# Antibody Fv design against a Eubacteriales helix-turn-helix protein

Target sequence: MDGFGKRVLLLLGEIGYSQREFAKMIGVSEGALSRYLRDEREPKMEVIASMATALNTTTDYLLSGKKDKESFEETYRLVARGTSTMTDEEKTKLIKVLLNNGK

Starting Fv: VH: EVKLVESGGGLVQPGGSLKLSCAASGITVGDYAMSWVRQTPEKRLEWVAYIYSVGNRKYYPDTVKGRFTISRDNAKNSLYLQMSSLRSEDTAMYYCARPFAGPGSDERPGVWGAGTTVTVSS VL: DIQMTQSPSSLSASLGGKVTITCKASQDIFDSVAWYQHKPGKGPRLLIQYASTLQPDIPSRFTGSGSGRDYSFSISNLEPEDIAIYYCLQRKPPRTFGGGTQLEIK

Computed backbone of the complex, before any changes:
Amino acid sequence: MDGFGKRVLLLLGEIGYSQREFAKMIGVSEGALSRYLRDEREPKMEVIASMATALNTTTDYLLSGKKDKESFEETYRLVARGTSTMTDEEKTKLIKVLLNNGK
Amino acid sequence: EVKLVESGGGLVQPGGSLKLSCAASGITVGDYAMSWVRQTPEKRLEWVAYIYSVGNRKYYPDTVKGRFTISRDNAKNSLYLQMSSLRSEDTAMYYCARPFAGPGSDERPGVWGAGTTVTVSS
Amino acid sequence: DIQMTQSPSSLSASLGGKVTITCKASQDIFDSVAWYQHKPGKGPRLLIQYASTLQPDIPSRFTGSGSGRDYSFSISNLEPEDIAIYYCLQRKPPRTFGGGTQLEIK
């Protein structure tokens, strides 16, 4: 879990929440949060998921530092949701854009 | 030395469009949350857009939502603000920023550019 | 949205003196407040974040305090370079500034 506490601290600074408020949001004590942030204890997956939600990020980023997967997953969900209501002509147009790198 | 330089401001008519650019040096824009902030002629500061370091998440206040788009190009180490449907109330000095200090023992201050002026006038 | 009511809108003080600027948030912001100095022709300069955390290279004569909804910012031993507009900023999304305080030194 290399760098987990560092990534959480980075995101906390970006959104501007204090550690006290963050602990309350994710349902842990401030002491437990402090130990997670120093990488002295690994949180359970439920806590990691709560952190990811509160920080508007993914568990994959928090655990591994991988950044690009969230952008793809969001794009995938938007496309999947939208295509359920598209005509065949609209789907064909979208497929052409995707295959031509958005051209 | 960390530096942010805005460009692309100017005079535009209501309903028009502009794209602001922010060139960064000494900082990697892809590693940090980046923002556009404007100062109105009345000297009020307003957060206009921000983009998070992870997930490419973006945020806009209701005053600009649907009209402004923040983006970045990591290969060019640059931040952008695409503005459309401009109104007279969008007249301001626009600043590119990494507005907050880094976490932990890296206590470098936040970085702001000197700004670029946008004037929306008929 | 969280409103920040900053007071006063302007003030004048003597060299070597002390001034205090206040910001009141419309709800609890859990110390998520920053203070900026803004001079003409330059971008804003971060002085304090998280209510009381002084930034590197900022003189200790700048101080911040407060909790809950009520926050204060003070400058002691005023110097000529302190002439500027000062703003509070609450950092919770959506981020909002106070109205600003013009400081004059006489």

The site on this helix-turn-helix protein comprised helical residues Leu9 to Leu11, Gly13 to Ile15, Glu21, Leu55, Tyr61 and Glu70, and loop residues Gly16 to Ser18, Asn56, Thr57, Lys67 and Asp68. Antibody residues are marked HC (heavy chain) or LC (light chain) and numbered sequentially along each chain; unmarked residues are the target's.

All structures and effects came from computation and interface scoring, not from experiment. The starting Fv, which was the first lead, had no reliably modelled position on the target.

## Variant 1: HC Trp52 and LC Tyr32

Tryptophan in place of HC Tyr52 (CDR-H2), with tyrosine in place of LC Ser32 (CDR-L1), was inferior to the start by the score. Neither design docked convincingly, so contacts could not explain the loss.

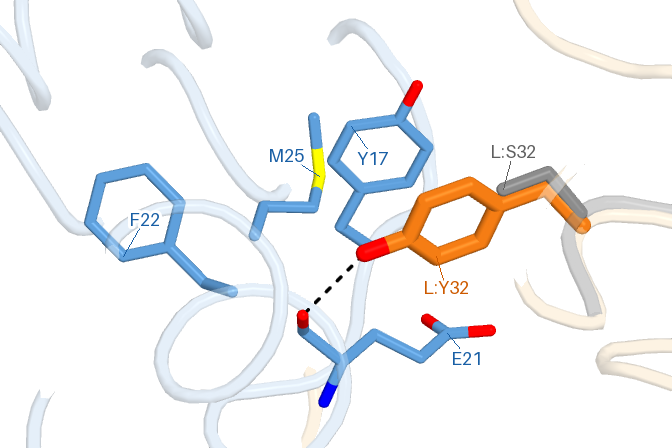
Tyrosine (orange) in place of LC Ser32 (gray) near target Tyr17, Glu21, Phe22 and Met25 (blue), with the old binder overlaid on the new pose. In every panel, a dashed line is a polar contact in that particular model; a bond that most other predictions lack is treated as absent in the text.

## Variant 2: HC Leu52 and LC Phe95

Leucine in place of HC Tyr52 and phenylalanine in place of LC Arg95 (CDR-H2 and CDR-L3) left the score essentially unchanged. Placement stayed uncertain, and the start remained the current lead.

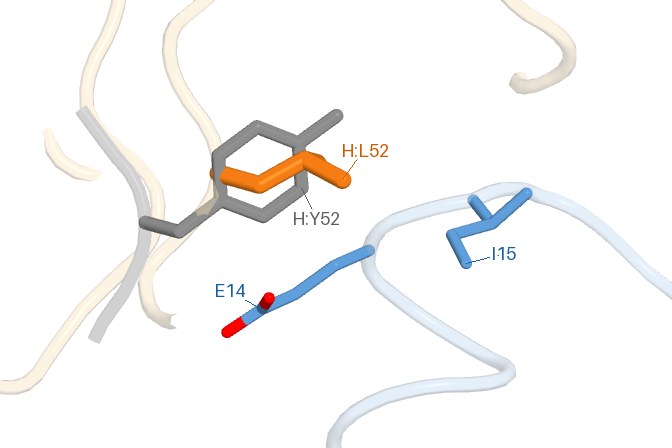
Leucine in place of HC Tyr52, near target Glu14 and Ile15.

## Variant 3: HC Thr53 and LC Gly92

Threonine in place of HC Ser53 (CDR-H2) and glycine in place of LC Lys92 (CDR-L3) were predicted to destabilize the complex. Again there was no dependable structure to interpret, and both were dropped.

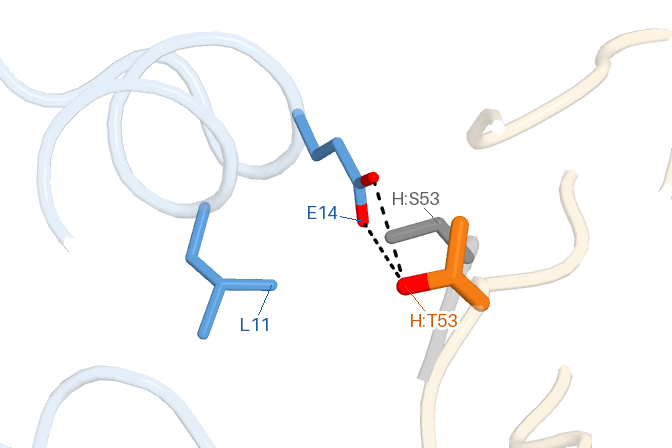
Threonine in place of HC Ser53 near target Leu11 and Glu14, with the old binder overlaid on the new pose.

## Variant 4: HC Arg52 and HC Glu103

Arginine in place of HC Tyr52, with glutamate in place of HC Pro103 (CDR-H3), was predicted to stabilize the complex, and this variant became the current lead. A defined pose emerged. HC Arg52 formed a salt bridge with Glu14, lay against Ile15 and hydrogen-bonded to the Leu55 backbone, while HC Glu103 rested on Leu9. Arginine offers a positive charge that tyrosine, tryptophan and leucine lack, which plausibly anchored the loop, although either mutation could have contributed.

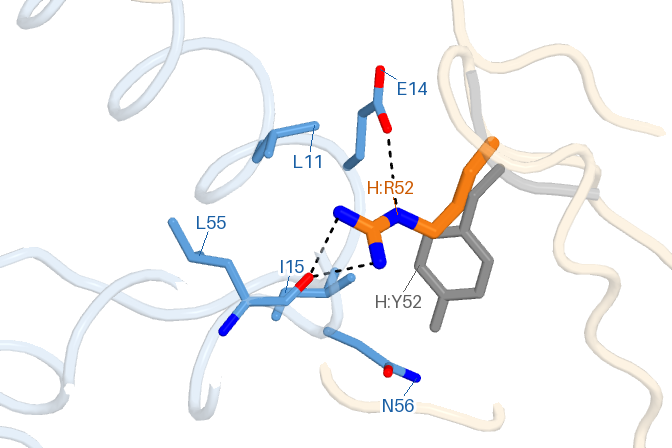
Arginine in place of HC Tyr52, near target Glu14, Ile15 and Leu55.

## Variant 5: HC Gln53 and HC Ser103

With glutamine in place of HC Ser53 and serine in place of HC Glu103, the variant scored as inferior to the current lead. HC Ser53 had hydrogen-bonded to Glu14 through its side chain, and to Glu14 and Lys67 through its backbone. The pose became uncertain, perhaps because glutamine was too long for that network or serine too short to reach Leu9.

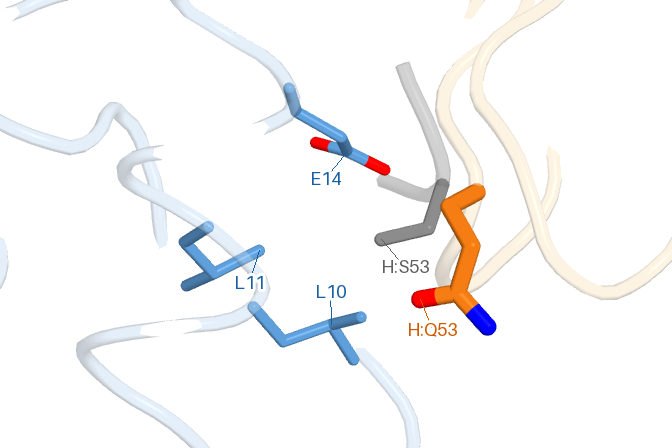
Glutamine in place of HC Ser53, near target Leu10, Leu11 and Glu14.

## Variant 6: HC Tyr52 and LC Asn32

Tyrosine in place of HC Arg52, together with asparagine in place of LC Ser32, was predicted to destabilize the complex. No clear pose survived. The reversion removed the charge paired with Glu14, but the other mutation may also have disturbed the hydrogen bond from LC Ser32 to the Gly16 backbone.

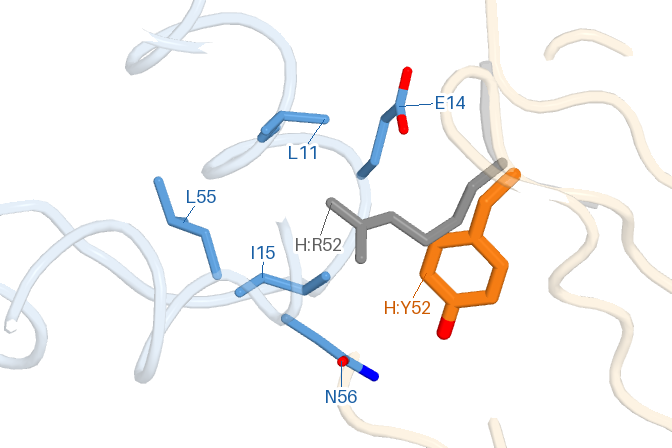
Tyrosine in place of HC Arg52, near target Glu14, Ile15 and Leu55.

## Variant 7: HC Asn52 and HC Arg53

Asparagine in place of HC Arg52 and arginine in place of HC Ser53 proved far inferior by the score. Both side chains that had bonded to Glu14 were gone, and docking became unreliable. An arginine one position along apparently could not substitute.

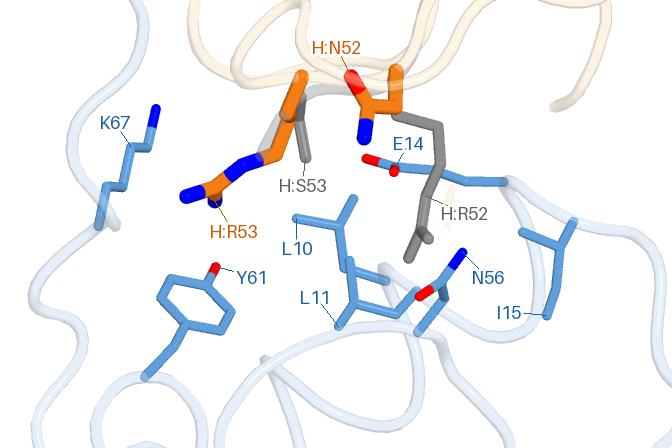
Asparagine in place of HC Arg52 and arginine in place of HC Ser53, overlaid on the earlier pose near target Glu14, Tyr61 and Lys67.

## Variant 8: HC Val104 and LC Pro50

For valine in place of HC Gly104 (CDR-H3) and proline in place of LC Tyr50 (CDR-L2), the prediction was a destabilized complex. The variant had no trustworthy pose. LC Tyr50 had touched Ser18 and hydrogen-bonded to the Tyr17 backbone, a bond proline's side chain cannot make. HC Gly104 had no lasting contact, though its flexibility may have mattered.

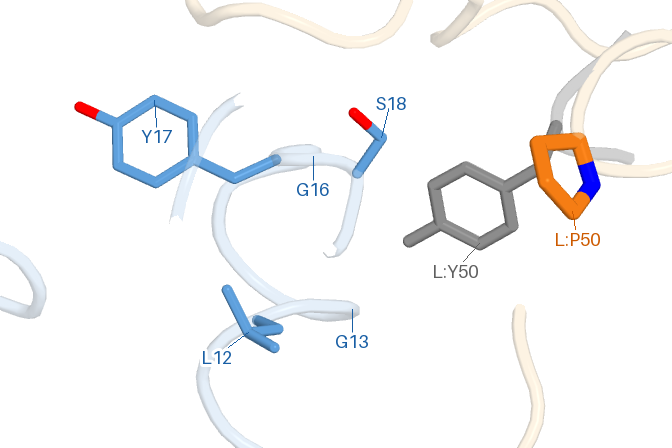
Proline in place of LC Tyr50, overlaid on the earlier pose near target Gly16, Tyr17 and Ser18.

## Variant 9: HC Lys31 and HC Arg50

Lysine in place of HC Asp31 (CDR-H1) and arginine in place of HC Tyr50 (CDR-H2) gave an inferior score. HC Asp31 had only grazed Leu10, as HC Tyr50 had Glu14 and Ile15. Such faint contacts did not explain why the pose became uncertain.

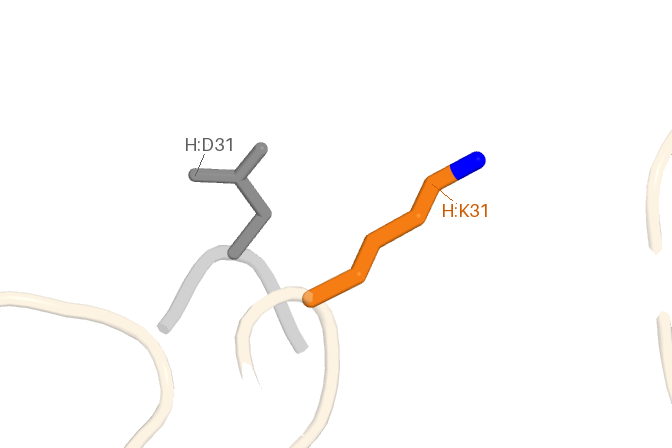
Lysine in place of HC Asp31, with no target residue close enough to draw.

## Variant 10: HC Lys53 and LC Arg29

Lysine in place of HC Ser53, paired with arginine in place of LC Ile29 (CDR-L1), was predicted to destabilize the complex. Its orientation was unresolved. Lysine may have disrupted the close bonding to Glu14, while LC Ile29, which had no consistent target contact, may have supported its own loop. Variant 4 remained the current lead.

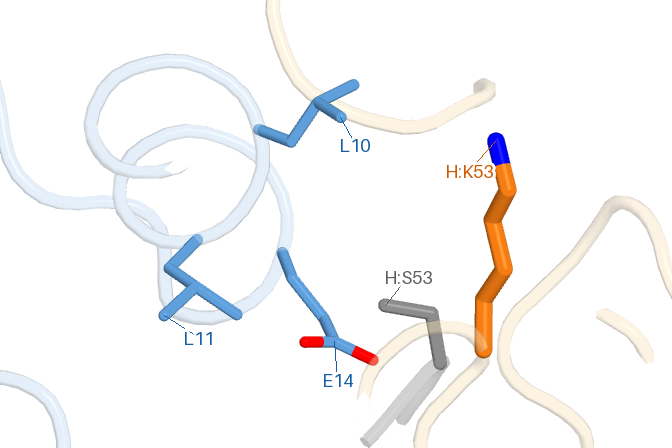
Lysine in place of HC Ser53, near target Leu10, Leu11 and Glu14.

## Variant 11: HC Gly33 and LC Trp50

Glycine in place of HC Ala33 (CDR-H1) and tryptophan in place of LC Tyr50 were superior by the score and were carried forward. HC Gly33 exchanged packing against Glu14 for a backbone hydrogen bond to it. LC Trp50 gave up the bond to Tyr17 but spread across Gly16, Tyr17 and Ser18, and LC Lys92 gained a hydrogen bond to the Gly16 backbone. The broad indole probably suited a loop whose glycine leaves the backbone accessible, though its share was not isolated.

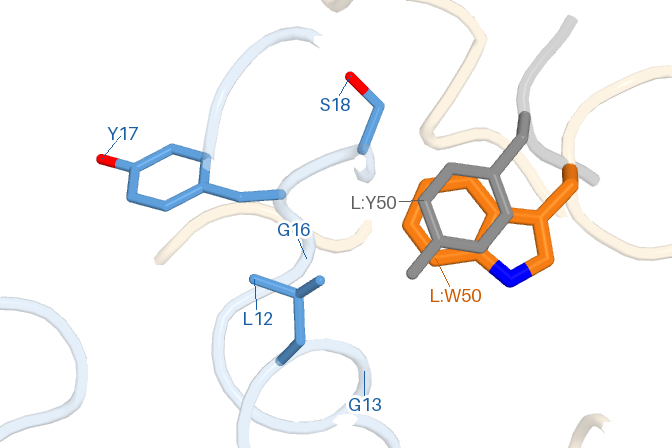
Tryptophan in place of LC Tyr50, near target Gly16, Tyr17 and Ser18.

## Variant 12: HC Tyr53 and HC Glu106

Tyrosine in place of HC Ser53, with glutamate in place of HC Asp106 (CDR-H3), scored as inferior to the current lead. HC Tyr53 kept the backbone bond to Glu14, packed against Leu10, Tyr61 and Lys67, and hydrogen-bonded to Tyr61, but serine's side-chain bond to Glu14 disappeared. HC Glu106 retained a salt bridge to Lys6 without the former packing, and LC Lys92 lost its Gly16 bond. These losses seemingly outweighed the added contact.

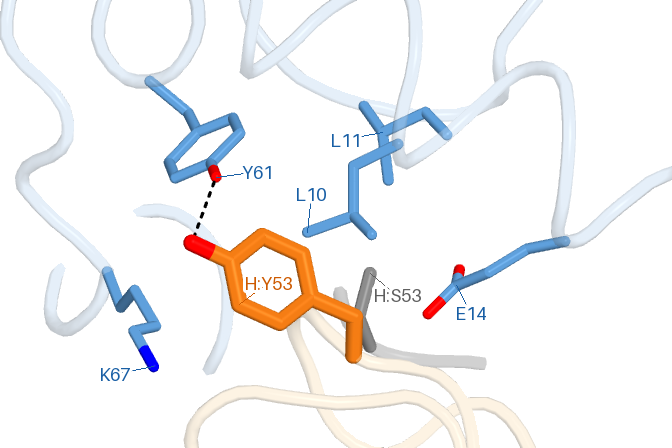
Tyrosine in place of HC Ser53, near target Leu10, Glu14, Tyr61 and Lys67.

## Variant 13: HC Arg55 and LC His30

Arginine in place of HC Gly55 (CDR-H2) and histidine in place of LC Phe30 (CDR-L1) were predicted to stabilize the complex, and both were kept. Where glycine had merely brushed Asp68, HC Arg55 hydrogen-bonded to Asn56 and lay along Asn56 and Thr57. LC His30 met Glu21 as phenylalanine had, perhaps as a better polar neighbor for the acid. Elsewhere, HC Glu103 regained its contact with Leu9, and HC Arg52 lost a bond to the Asn56 backbone.

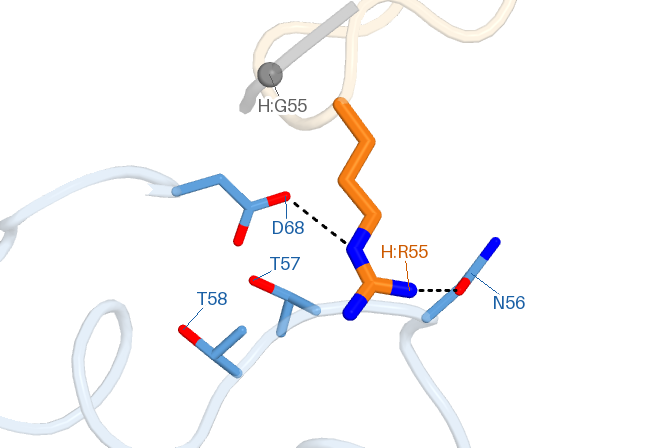
Arginine in place of HC Gly55, near target Asn56, Thr57 and Asp68.

## Variant 14: HC Lys50 and LC Lys95

Lysine in place of both HC Tyr50 and LC Arg95 was predicted to destabilize the complex greatly. HC Tyr50 had by now packed against Glu14 and hydrogen-bonded to it, whereas lysine made only a bond to its backbone. LC Lys95 lost arginine's bond to that backbone. The HC Glu103 contact with Leu9 and the LC Lys92 bond to Gly16 also vanished, while HC Tyr32 met Leu10, suggesting a wider shift.

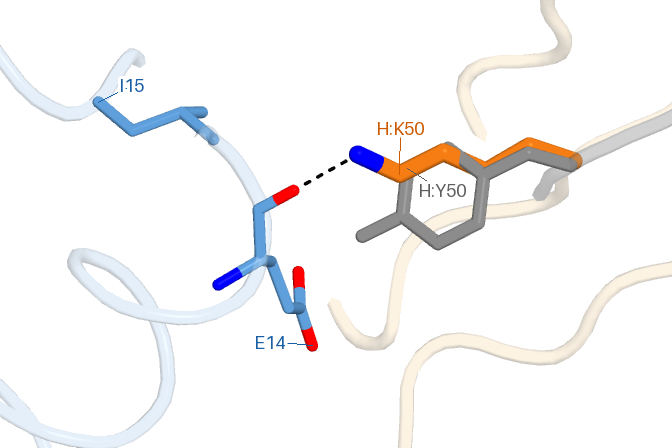
Lysine in place of HC Tyr50, near target Glu14 and Ile15.

## Variant 15: HC Leu57 and LC Phe95

Leucine in place of HC Arg57 (CDR-H2) and phenylalanine in place of LC Arg95 produced a superior score and a new current lead. HC Leu57 settled against Asn56, which arginine had scarcely reached. LC Phe95 lost the bond to the Glu14 backbone, but HC Tyr50 gained one, and HC Arg52 now packed against Glu14. Contact with Thr57 passed from HC Arg55 to HC Val54. Removing two positive charges may have eased repulsion within an arginine-rich surface.

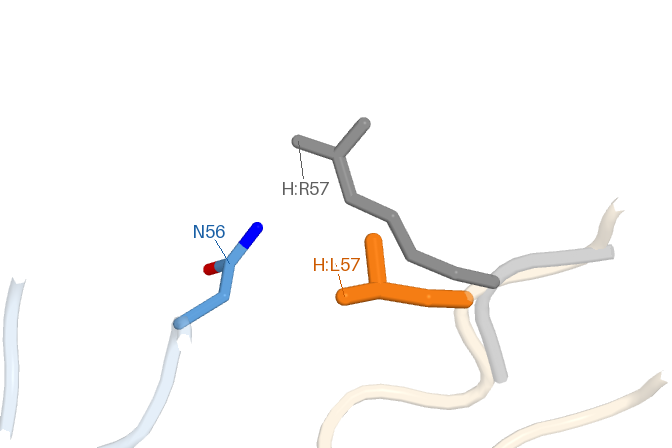
Leucine in place of HC Arg57, near target Asn56.

## Variant 16: HC Ala33 and HC Gly101

Alanine in place of HC Gly33, with glycine in place of HC Ala101 (CDR-H3), was predicted to stabilize the complex, and both were retained. HC Ala33 traded the backbone bond to Glu14 for packing again, and LC Lys92 gained contact with Tyr17. HC position 101 had no steady contact before or after, so any effect was presumably indirect. The reversion suggested that glycine had not been essential to the gain in variant 11.

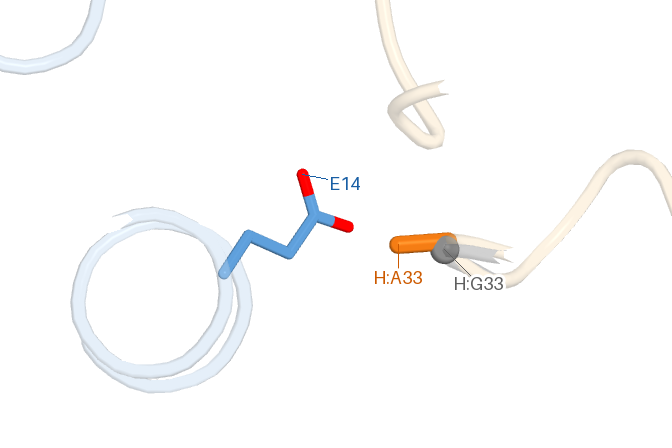
Alanine in place of HC Gly33 near target Glu14, with the old binder overlaid on the new pose.

## The resulting design

Variant 16 was the best overall, far superior to the start by the score, with a confidently modelled interface.

Final Fv: VH: EVKLVESGGGLVQPGGSLKLSCAASGITVGDYAMSWVRQTPEKRLEWVAYIRSVRNLKYYPDTVKGRFTISRDNAKNSLYLQMSSLRSEDTAMYYCARPFGGEGSDERPGVWGAGTTVTVSS VL: DIQMTQSPSSLSASLGGKVTITCKASQDIHDSVAWYQHKPGKGPRLLIQWASTLQPDIPSRFTGSGSGRDYSFSISNLEPEDIAIYYCLQRKPPFTFGGGTQLEIK

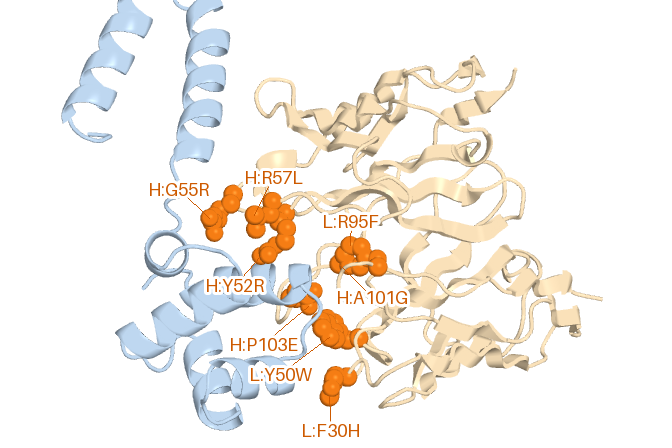
The whole final complex, with the target pale blue, the binder pale orange and side chains that differ from the start as orange spheres.

## What the predictions favored

The predictions favored surrounding target Glu14 with complementary groups: a salt bridge from HC Arg52, hydrogen bonds from the small HC Ser53, and packing from HC Tyr50 and HC Ala33. Alongside, hydrophobic HC Val54 covered Leu11 and Tyr61, HC Leu57 met Asn56, and the long, basic HC Arg55 bonded to Asn56 and formed a salt bridge with Asp68. HC Glu103 lay against Leu9 and Gly13.

Around the Gly16 to Ser18 loop, they favored a broad aromatic at LC Trp50 and hydrogen bonds to the target backbone, from LC Ser32 and LC Lys92 to Gly16 and from LC Arg91 to Gly13. Glu21 paired with LC Lys92 and packed against LC His30.

They argued against enlarging HC Ser53, removing HC Arg52, or putting a basic residue at HC position 50 or proline at LC position 50. Extra positive charge near Glu14 was not enough, and its placement appeared to matter more. Because every variant carried two mutations, these single-position preferences remained inferences.